Side-chain preferences of a minibinder against a bacterial DUF2169 domain-containing protein

A tyrosine, set in a loop just beyond a short strand, marks the site examined here on a bacterial DUF2169 domain-containing protein. The starting binder had 68 residues, arranged as two helices joined by a loop. All structures and outcomes below were predicted computationally, and none was tested by experiment.

Target sequence: MSASICEPCEKHGLGIERVRYYPRQLINAADMTAEQEYFRQKLRRHNRYEHGWGVTCGLSVKPHNAVDGAPPWQVVVCPGYALGPQGDEILVPEAVAIDLATGAQTPLDPCADVWPCPPTGRMPSRRNPNVYLAIRYAECDTRPERVHPAGCGCNEAGCEYSRIRDAFELGILWELPKSHVDAAKWDSAWTTTVLAWKNDQTPDAAGVPVLRSPLPVPPCPECPSDPWVVLACIRLPDNPTAPITDAAISYVGRRVLYSVHALRLFLSA

Starting binder sequence: SKEENRRLRRIVASRLRITRIRIRRLSAAISPGQFPSGNVQVILALLKSDEEFLEKAQARLEAEAAAS

Here is the predicted structure of the unmutated complex.
């Protein structure tokens, strides 16, 4: 615990580097990859420190009310956006159904652009009637192509993917992830600190605190322990053939991140 | 003075009204059972703390006005 206060969360990011280009420089795939990774890490760090994490918009969880009837133990995750605890952007561009018994994930629109990189999920063993539906950042390789062997040796051909597509993974968890518990503790401790500071100020005749000391500076957030963002808590019916209803879905455990812009709008009135 | 007390009561009432509006709006933006991020939690806590201070100030100023 005490080491986390003074220890950097980004052990691999000690002195992150980018390629410095100069005339006639030889450039290979590793150099291009390092440049991509540098900016990805900068964006992740920016998101973690400047914004925090949680659901920013959308990602509603609703019963799966298909035209052909309500399939058992299924819910739909609506389009939306979240920031993961590690700073990754999680975008769900089109609605996805998930089977809570198997973990199978299916786009609701068969023409959706989620192919060939479908969302993946893991099926947990059933042990608790209440589950958390969560989402994380994921990637999948796309656009396979034939690769020629190096040098003059032409006896072997390989296949490589030429693209990485941003994706997401839905997960079914039996307990609130540690990152949510840790974030709640951090949030509560910081709120207590700010309230103590506010209560130490001497009020004027109108009850406005007269500033006696500067506002404390928040400590850095703790290192994330997992990548999950909880979307909902779902009570599974005892009958495995029963559909999930609205009453079974609650947003208990759902972490919501309000942007600075949204907060300003709420406070501007 | 009576004039100063009346002026202060008007200031406190105005600030209390604004504070309560902000609490209502921010609370309504949070769906029941959601777990809001820490910046929302801190802001809401500070607003409720302000409300408590202003209610006490209002009561004190009203008592002073009645005693004069």
């Amino acid at each position: 615990m005490s080491a986390s206060i003074c220890e950097p969360c980004e052990k691999h990011g000690l002195g992150i580097e980018r390629v410095r280009y100069y005339p006639r420089q030889l450039i290979n795939a590793a150099d291009m990859t390092a440049e991509q990774e540098y900016f990805r890490q900068k964006l992740r760090r920016h998101n973690r420190y400047e914004h925090g994490w949680g659901v920013t918009c959308g990602l509603s969880v609703k019963p799966h009310n298909a035209v052909d009837g309500a399939p058992p133990w299924q819910v739909v995750v609506c389009p939306g956006y979240a920031l993961g605890p590690q700073g990754d952007e999680i975008l769900v561009p089109e609605a996805v159904a998930i089977d809570l018994a198997t973990g199978a994930q299916t786009p609701l629109d068969p023409c959706a652009d989620v192919w060939p990189c479908p969302p993946t999920g893991r099926m947990p063993s059933r042990r608790n009637p209440n589950v958390y539906l969560a989402i994380r950042y994921a990637e999948c390789d796309t656009r396979p192509e034939r690769v020629h062997p190096a040098g003059c040796g032409c006896n072997e051909a390989g296949c490589e993917y030429s693209r990485i597509r941003d994706a997401f993974e839905l997960g079914i968890l039996w307990e609130l992830p540690k990152s949510h518990v840790d974030a709640a503790k951090w949030d509560s401790a910081w709120t207590t600190t700010v309230l103590a500071w506010k209560n130490d100020q001497t009020p004027d005749a109108a009850g406005v605190p007269v500033l006696r000391s500067p506002l404390p500076v928040p400590p850095c957030p703790e290192c994330p322990s997992d990548p999950w963002v909880v979307l909902a808590c779902i009570r599974l019916p005892d009958n495995p053939t029963a559909p999930i209803t609205d009453a079974a879905i609650s947003y208990v455990g759902r972490r919501v991140l309000y942007s600075v812009h949204a907060l300003r709008l709420f406070l501007s009135a | 003075s009576k004039e100063e007390n009346r002026r202060l009561r008007r200031i406190v009432a105005s600030r209390l009204r604004i504070t309560r509006i902000r609490i209502r709006r921010l609370s309504a933006a949070i769906s029941p059972g959601q777990f809001p991020s820490g910046n929302v939690q801190v802001i809401l806590a500070l607003l409720k703390s302000d409300e408590e201070f202003l209610e006490k100030a209002q009561a004190r100023l009203e008592a002073e006005a009645a005693a004069s």

Each trial was made on, and compared with, the best design so far. Mutations were always in the binder, and residues numbered above 68 belong to the target.

(1) Arg25 to Phe in the first helix, with Arg60 to Met in the second, made the design less likely to bind, by the model. Arg25 had only grazed the target's Phe266 and Ala269, while Arg60 had hydrogen-bonded to the Ala205 backbone, which methionine's side chain cannot do. The mutant could not be placed with confidence, so the cause remained uncertain. Neither mutation was kept.

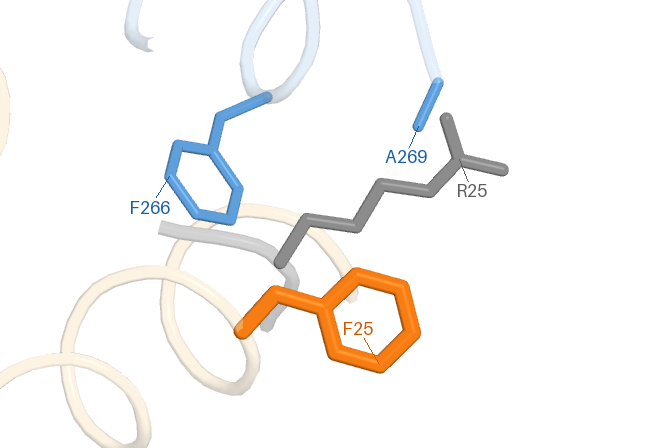
Arg25 to Phe near Phe266 and Ala269, with the old side chain gray, the new one orange and target residues blue. Dashes in these pictures mark polar contacts in a single prediction; the description keeps to bonds found in a majority of the models.

(2) Arg22 to Met, in the first helix, was predicted to be harmless but no help, and was not kept. Arginine's hydrogen bond to the backbone of the target's Leu267 gave way to a faint contact. New packing elsewhere, including binder Val40 against Leu263, may have compensated.

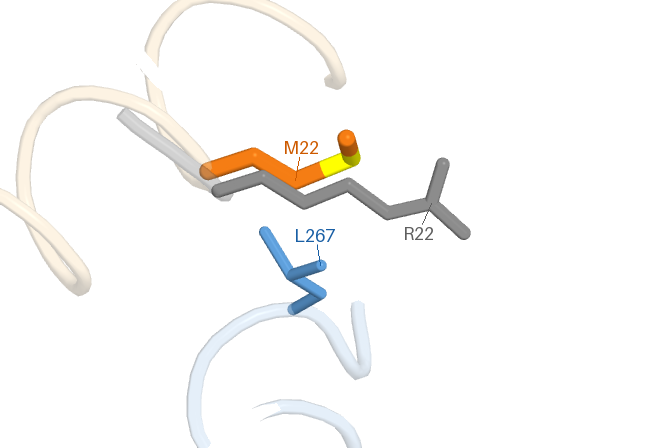
Arg22 to Met beside the target's Leu267.

(3) Phe35 to Tyr in the loop and Ala57 to Leu in the second helix left predicted binding about the same, and both were dropped. Tyrosine exchanged packing on Ala184 for Leu176 but preserved the backbone hydrogen bonds to Arg254 and Val256, which need no particular side chain. Leu57 found no lasting contact where alanine had brushed Ala206 and Gly207.

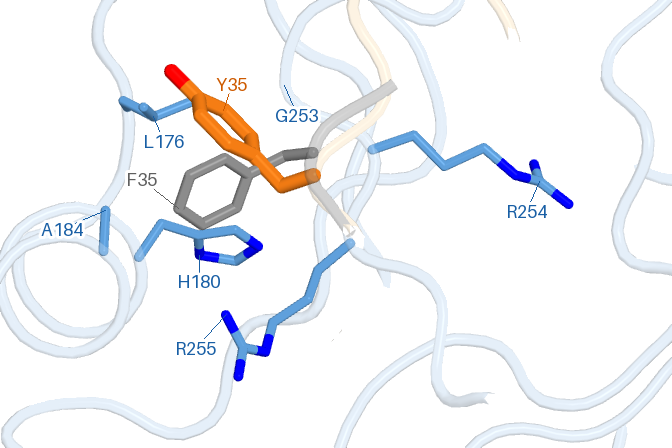
Phe35 to Tyr among the target's Leu176, His180, Ala184, Gly253, Arg254 and Arg255.

(4) Arg15 to Gln and Ile21 to Pro, both in the first helix, made little difference to the modelled interface. Gln15 lost arginine's packing on Val208, and position 21 made no stable target contact as either residue. A new hydrogen bond from binder Arg25 to the Phe266 backbone may have offset the loss. Neither mutation was retained.

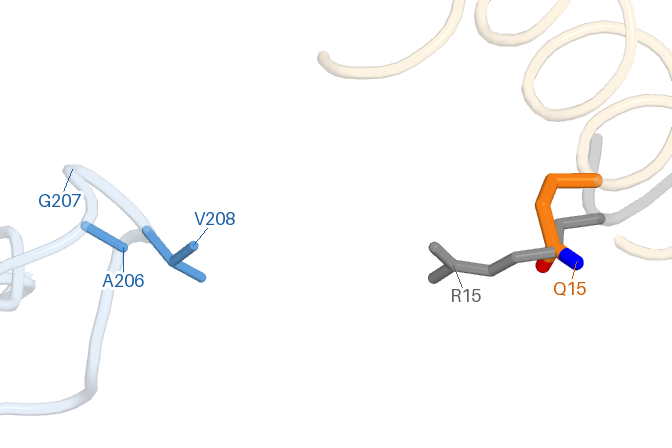
Arg15 to Gln near the target's Ala206, Gly207 and Val208.

(5) Ser49 to Gly, in the second helix, was predicted to weaken binding and was rejected. Serine had packed against the target's Lys198 and hydrogen-bonded to it. Glycine has no hydroxyl and tends to destabilize helices. Either could have mattered, but the model gave no reliable binding arrangement to inspect.

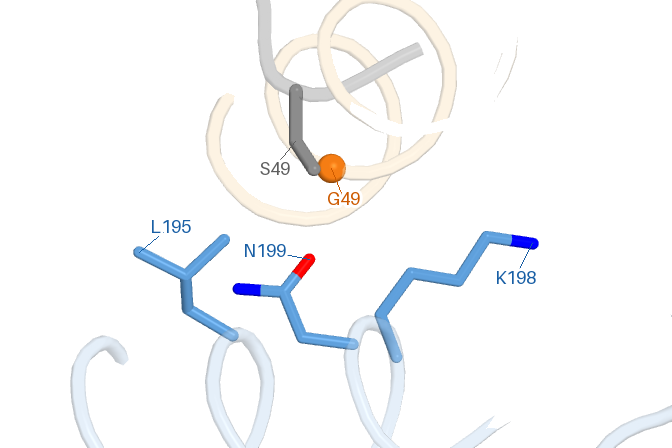
Ser49 to Gly near the target's Leu195, Lys198 and Asn199.

(6) With Gly38 to Ile, at the start of the second helix, the modelled interface improved. Glycine had offered only a backbone hydrogen bond to Asp187. Isoleucine packed against Trp186, Asp187 and Trp190, and binder Gln41 gained a hydrogen bond to Asp187. Covering the tryptophans with a branched hydrocarbon probably explained the gain, and this became the best design so far.

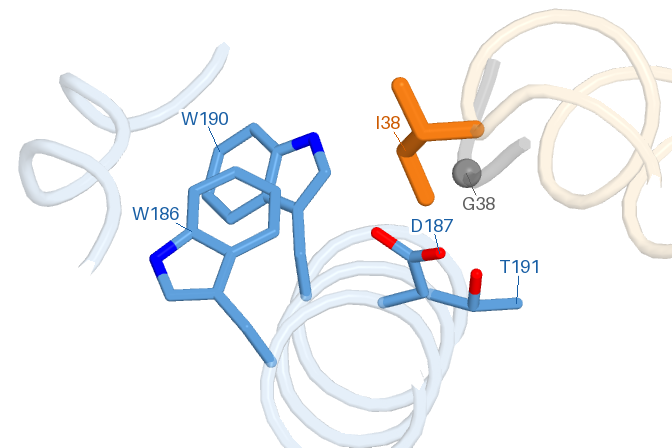
Gly38 to Ile beside the target's Trp186, Asp187, Trp190 and Thr191.

(7) Arg15 to Val and Arg25 to Met, in the first helix, were together predicted to be harmful and were discarded. By this stage Arg15 formed a salt bridge with Asp204 and packed on Val208, whereas valine held neither contact. Met25 packed on Phe266 but gave up a hydrogen bond to the Ser268 backbone. Either polar loss could have been responsible.

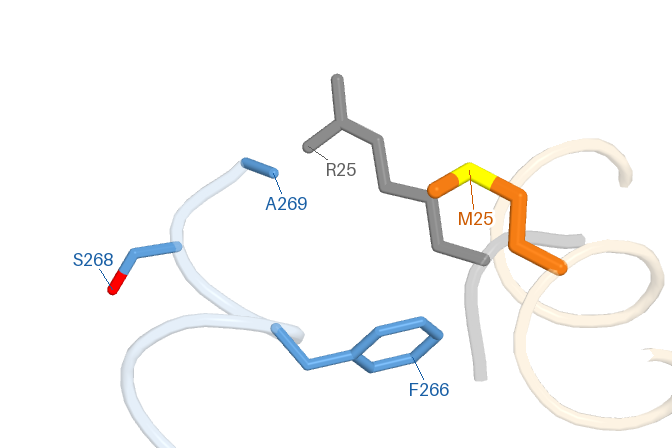
Arg25 to Met near the target's Phe266, Ser268 and Ala269.

(8) Phe35 to Gln in the loop, with Val40 to Ile in the second helix, was predicted to strengthen binding, and both were carried forward. Glutamine surrendered some of the ring's packing but lay against His180, preserved the backbone pairing and added a hydrogen bond to Arg255. The longer Ile40 reached Leu263 as well as Tyr258. Both changes suited their surroundings, and their contributions could not be separated.

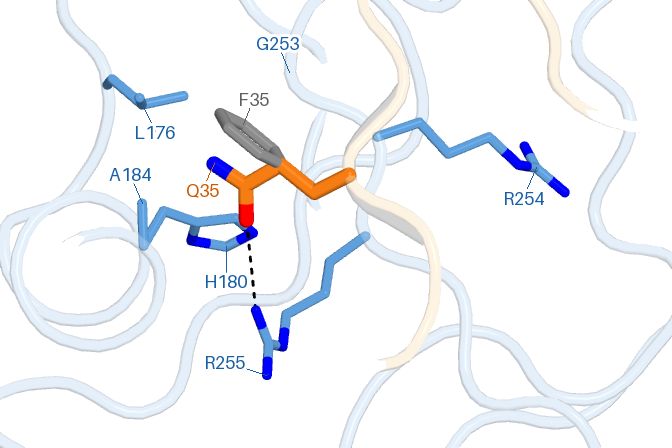
Phe35 to Gln among the target's Leu176, His180, Ala184, Gly253, Arg254 and Arg255.

(9) After Val12 to Ala, in the first helix, the modelled interface deteriorated, and the mutation was set aside. Valine had lightly touched the target's Ala206, and alanine made no persistent contact. So small a difference did not readily explain the outcome.

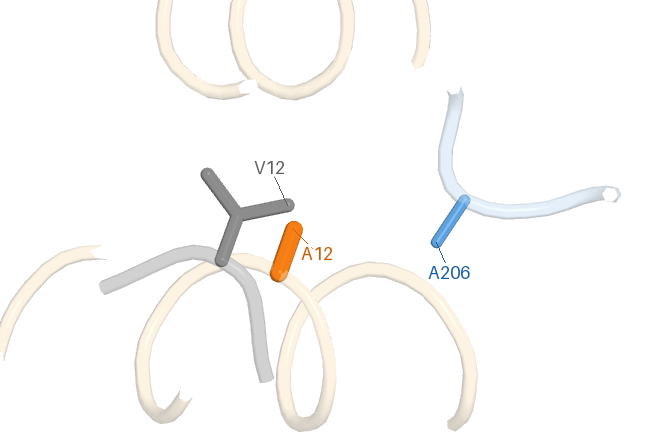
Val12 to Ala near the target's Ala206.

(10) Val12 to Ala, now paired with Phe53 to Asp in the second helix, made binding more likely, by the model. Phenylalanine had packed on Val208 and Pro209; aspartate instead formed a salt bridge with Lys198 and touched Pro203. Binder Ala12, Leu8 and Ile11 all settled against Ala206. Since Ala12 alone had been unfavorable, the gain appeared to depend on Asp53, perhaps through both its charge and the room it freed. Both were kept.

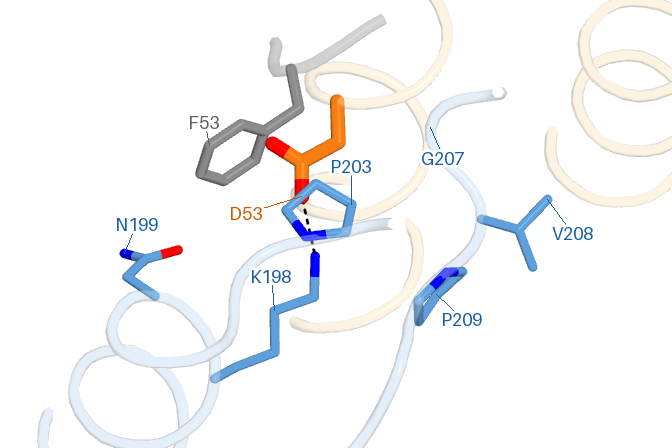
Phe53 to Asp near the target's Lys198, Asn199, Pro203, Gly207, Val208 and Pro209.

(11) Gln34 to Tyr, in the loop, was predicted to be neutral and was not adopted. The ring maintained glutamine's packing on Arg254 and Val256 and also reached Tyr251, while binder Gln35 gained a hydrogen bond to the His180 backbone. These additions brought no clear advantage.

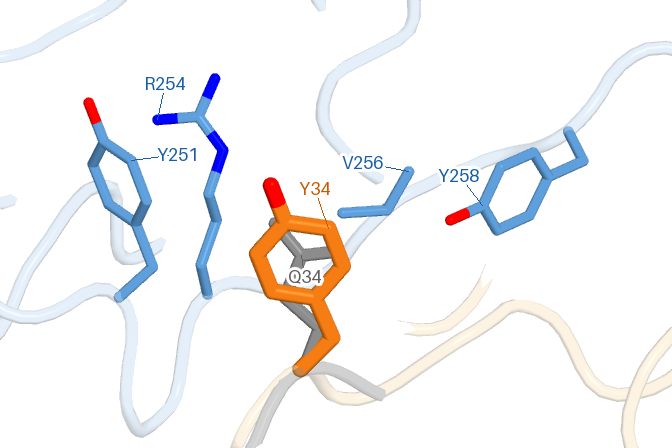
Gln34 to Tyr near the target's Tyr251, Arg254, Val256 and Tyr258.

(12) Ser31 to Gly together with Gln34 to Tyr, both in the loop, was predicted to be helpful, and the pair was carried forward. Tyr34 packed as in the previous trial. Gly31 just brushed Tyr258, where serine had made no stable contact, but binder Pro36 now packed on that ring and Gln35 hydrogen-bonded to Arg255. Glycine therefore made the difference, at least alongside Tyr34, possibly by letting the loop bend more favorably.

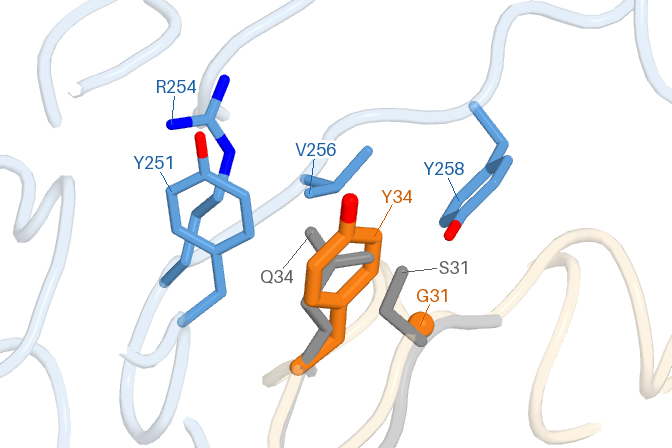
Ser31 to Gly and Gln34 to Tyr near the target's Tyr251, Arg254, Val256 and Tyr258.

(13) Asn39 to Phe and Gln41 to Arg, early in the second helix, were predicted to weaken binding greatly and were rejected. Asparagine had hydrogen-bonded to the Tyr258 backbone and packed on Leu263; phenylalanine only skimmed the target's Glu50, His51 and Leu263. Arg41 touched Asp187 without glutamine's hydrogen bond, despite the opposite charges. Binder Pro36 and Ser37 also lost contacts with Tyr258, suggesting that a closely fitted polar network had been disrupted.

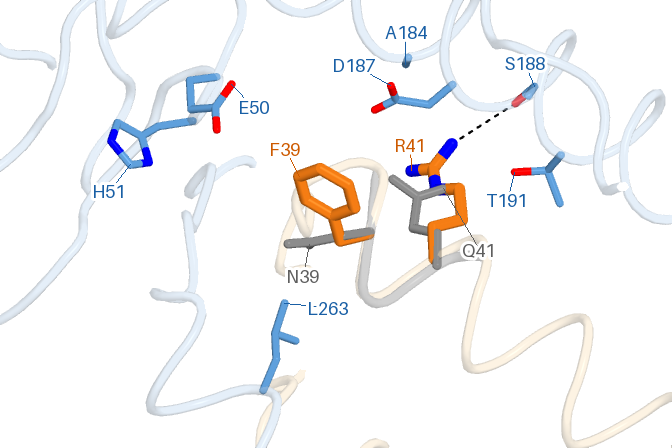
Asn39 to Phe and Gln41 to Arg with the target's Glu50, His51, Ala184, Asp187, Ser188, Thr191 and Leu263.

(14) The loop mutations Ile30 to Leu and Ser37 to Glu lowered the modelled likelihood of binding, and neither was kept. Position 30 touched Tyr258 only lightly in either form. Glu37 retained the backbone pairing with Val256 and packing on Leu257 but lost serine's hydrogen bond to the Tyr258 backbone, as did binder Asn39. A small hydroxyl probably fitted there better than a long carboxylate, although it was not tested separately.

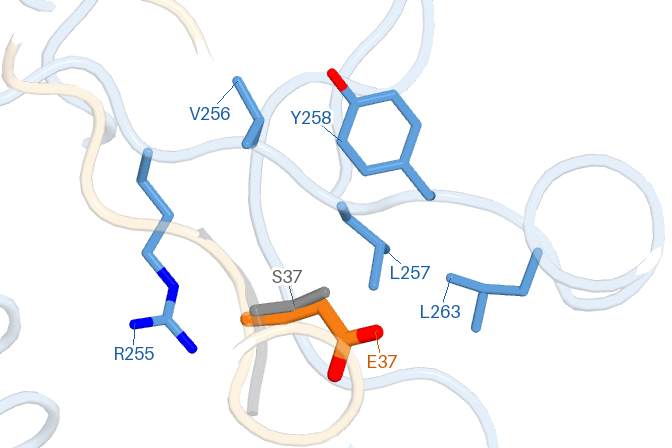
Ser37 to Glu near the target's Arg255, Val256, Leu257, Tyr258 and Leu263.

(15) Leu54 to Met, in the second helix, had no appreciable effect on predicted binding, so leucine stayed. Methionine still packed on Gly207 but no longer on Val208, suggesting some tolerance in the shape of this hydrophobic side chain.

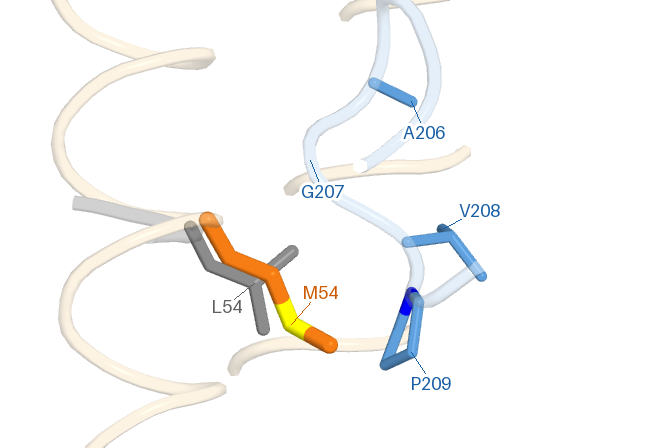
Leu54 to Met beside the target's Ala206, Gly207, Val208 and Pro209.

(16) The modelled interface deteriorated with Arg15 to Tyr in the first helix and Ile40 to Leu in the second, and both were discarded. Each new residue kept its predecessor's partners, Val208 for Tyr15 and Tyr258 and Leu263 for Leu40. Binder Asn39, however, lost its hydrogen bond to Tyr258 and its packing on Leu263. Altered branching next door was a plausible but unproven cause.

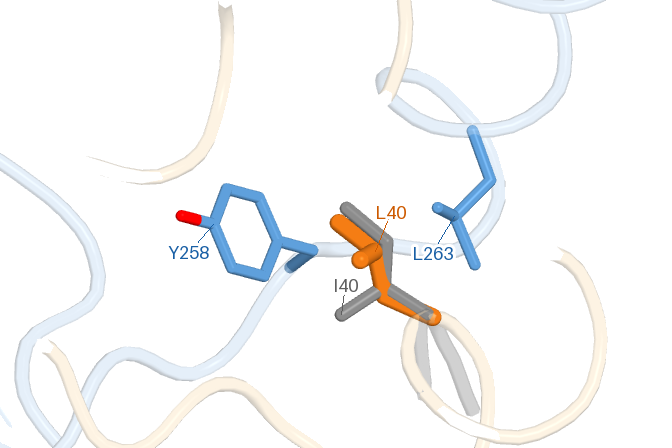
Ile40 to Leu against the target's Tyr258 and Leu263.

(17) Ala29 to Trp at the end of the first helix, with Leu47 to Tyr in the second, made the design far less likely to bind, by the model. Tryptophan packed on Tyr258, Ala262 and Phe266 but lost alanine's backbone hydrogen bond to Tyr258, and binder Arg22 came away from Leu267. Position 47 only grazed Leu267 before and after. The bulky indole may have wedged the helix outward, though Tyr47 could have contributed. Neither was kept.

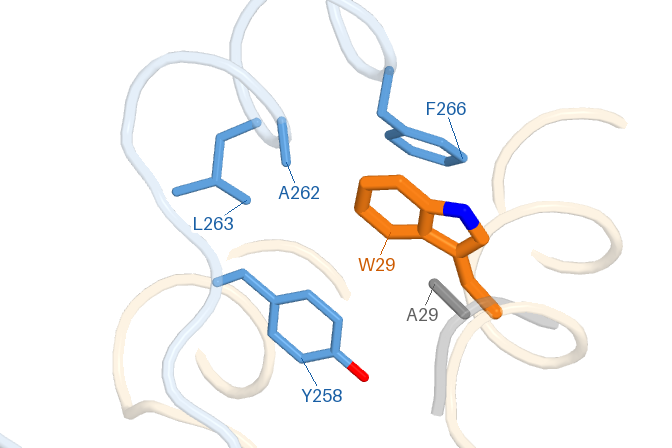
Ala29 to Trp near the target's Tyr258, Ala262, Leu263 and Phe266.

The best design overall came from trial 12 and carried Ala12, Gly31, Tyr34, Gln35, Ile38, Ile40 and Asp53. Its interface was modelled with confidence, and it was predicted to be far more likely to bind than the starting design.

Final binder sequence: SKEENRRLRRIAASRLRITRIRIRRLSAAIGPGYQPSINIQVILALLKSDEEDLEKAQARLEAEAAAS

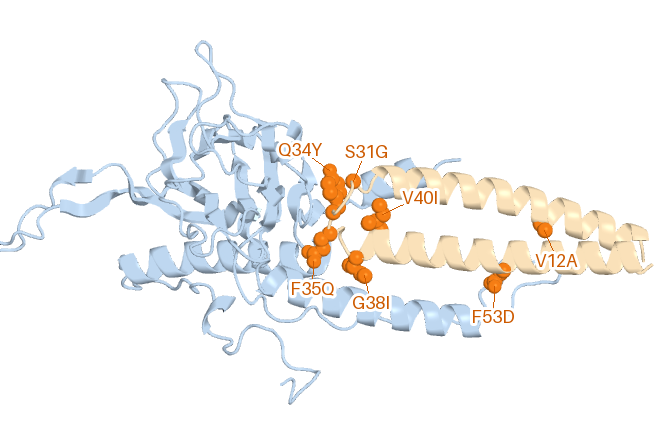
The final complex, with the target pale blue, the binder pale orange and side chains that differ from the start as orange spheres.

The predictions favored a binder whose loop paired its backbone with the target's Arg254 and Val256, with flexible glycine at position 31 alongside tyrosine at 34, and glutamine at 35 facing His180 and Arg255. Around Tyr258 they favored the compact Ala29, Ser37 and Asn39, each hydrogen-bonded to that residue. Branched hydrophobic side chains suited position 38, against Trp186 and Trp190, and position 40, against Tyr258 and Leu263, with Gln41 bonding to Asp187 nearby. The target's Lys198 was best met by the hydroxyl of binder Ser49 and the carboxylates of Asp50 and Asp53.

The predictions argued against glycine at 49, against alanine at 12 while Phe53 remained, and against combinations that removed the hydrogen bonds of Arg25 together with the polar contacts of Arg15 or Arg60. Above all, they disfavored larger side chains at 29, 37 and 39: although each was tried only with a second mutation, every such design lost hydrogen bonding to Tyr258 and was predicted to bind less well.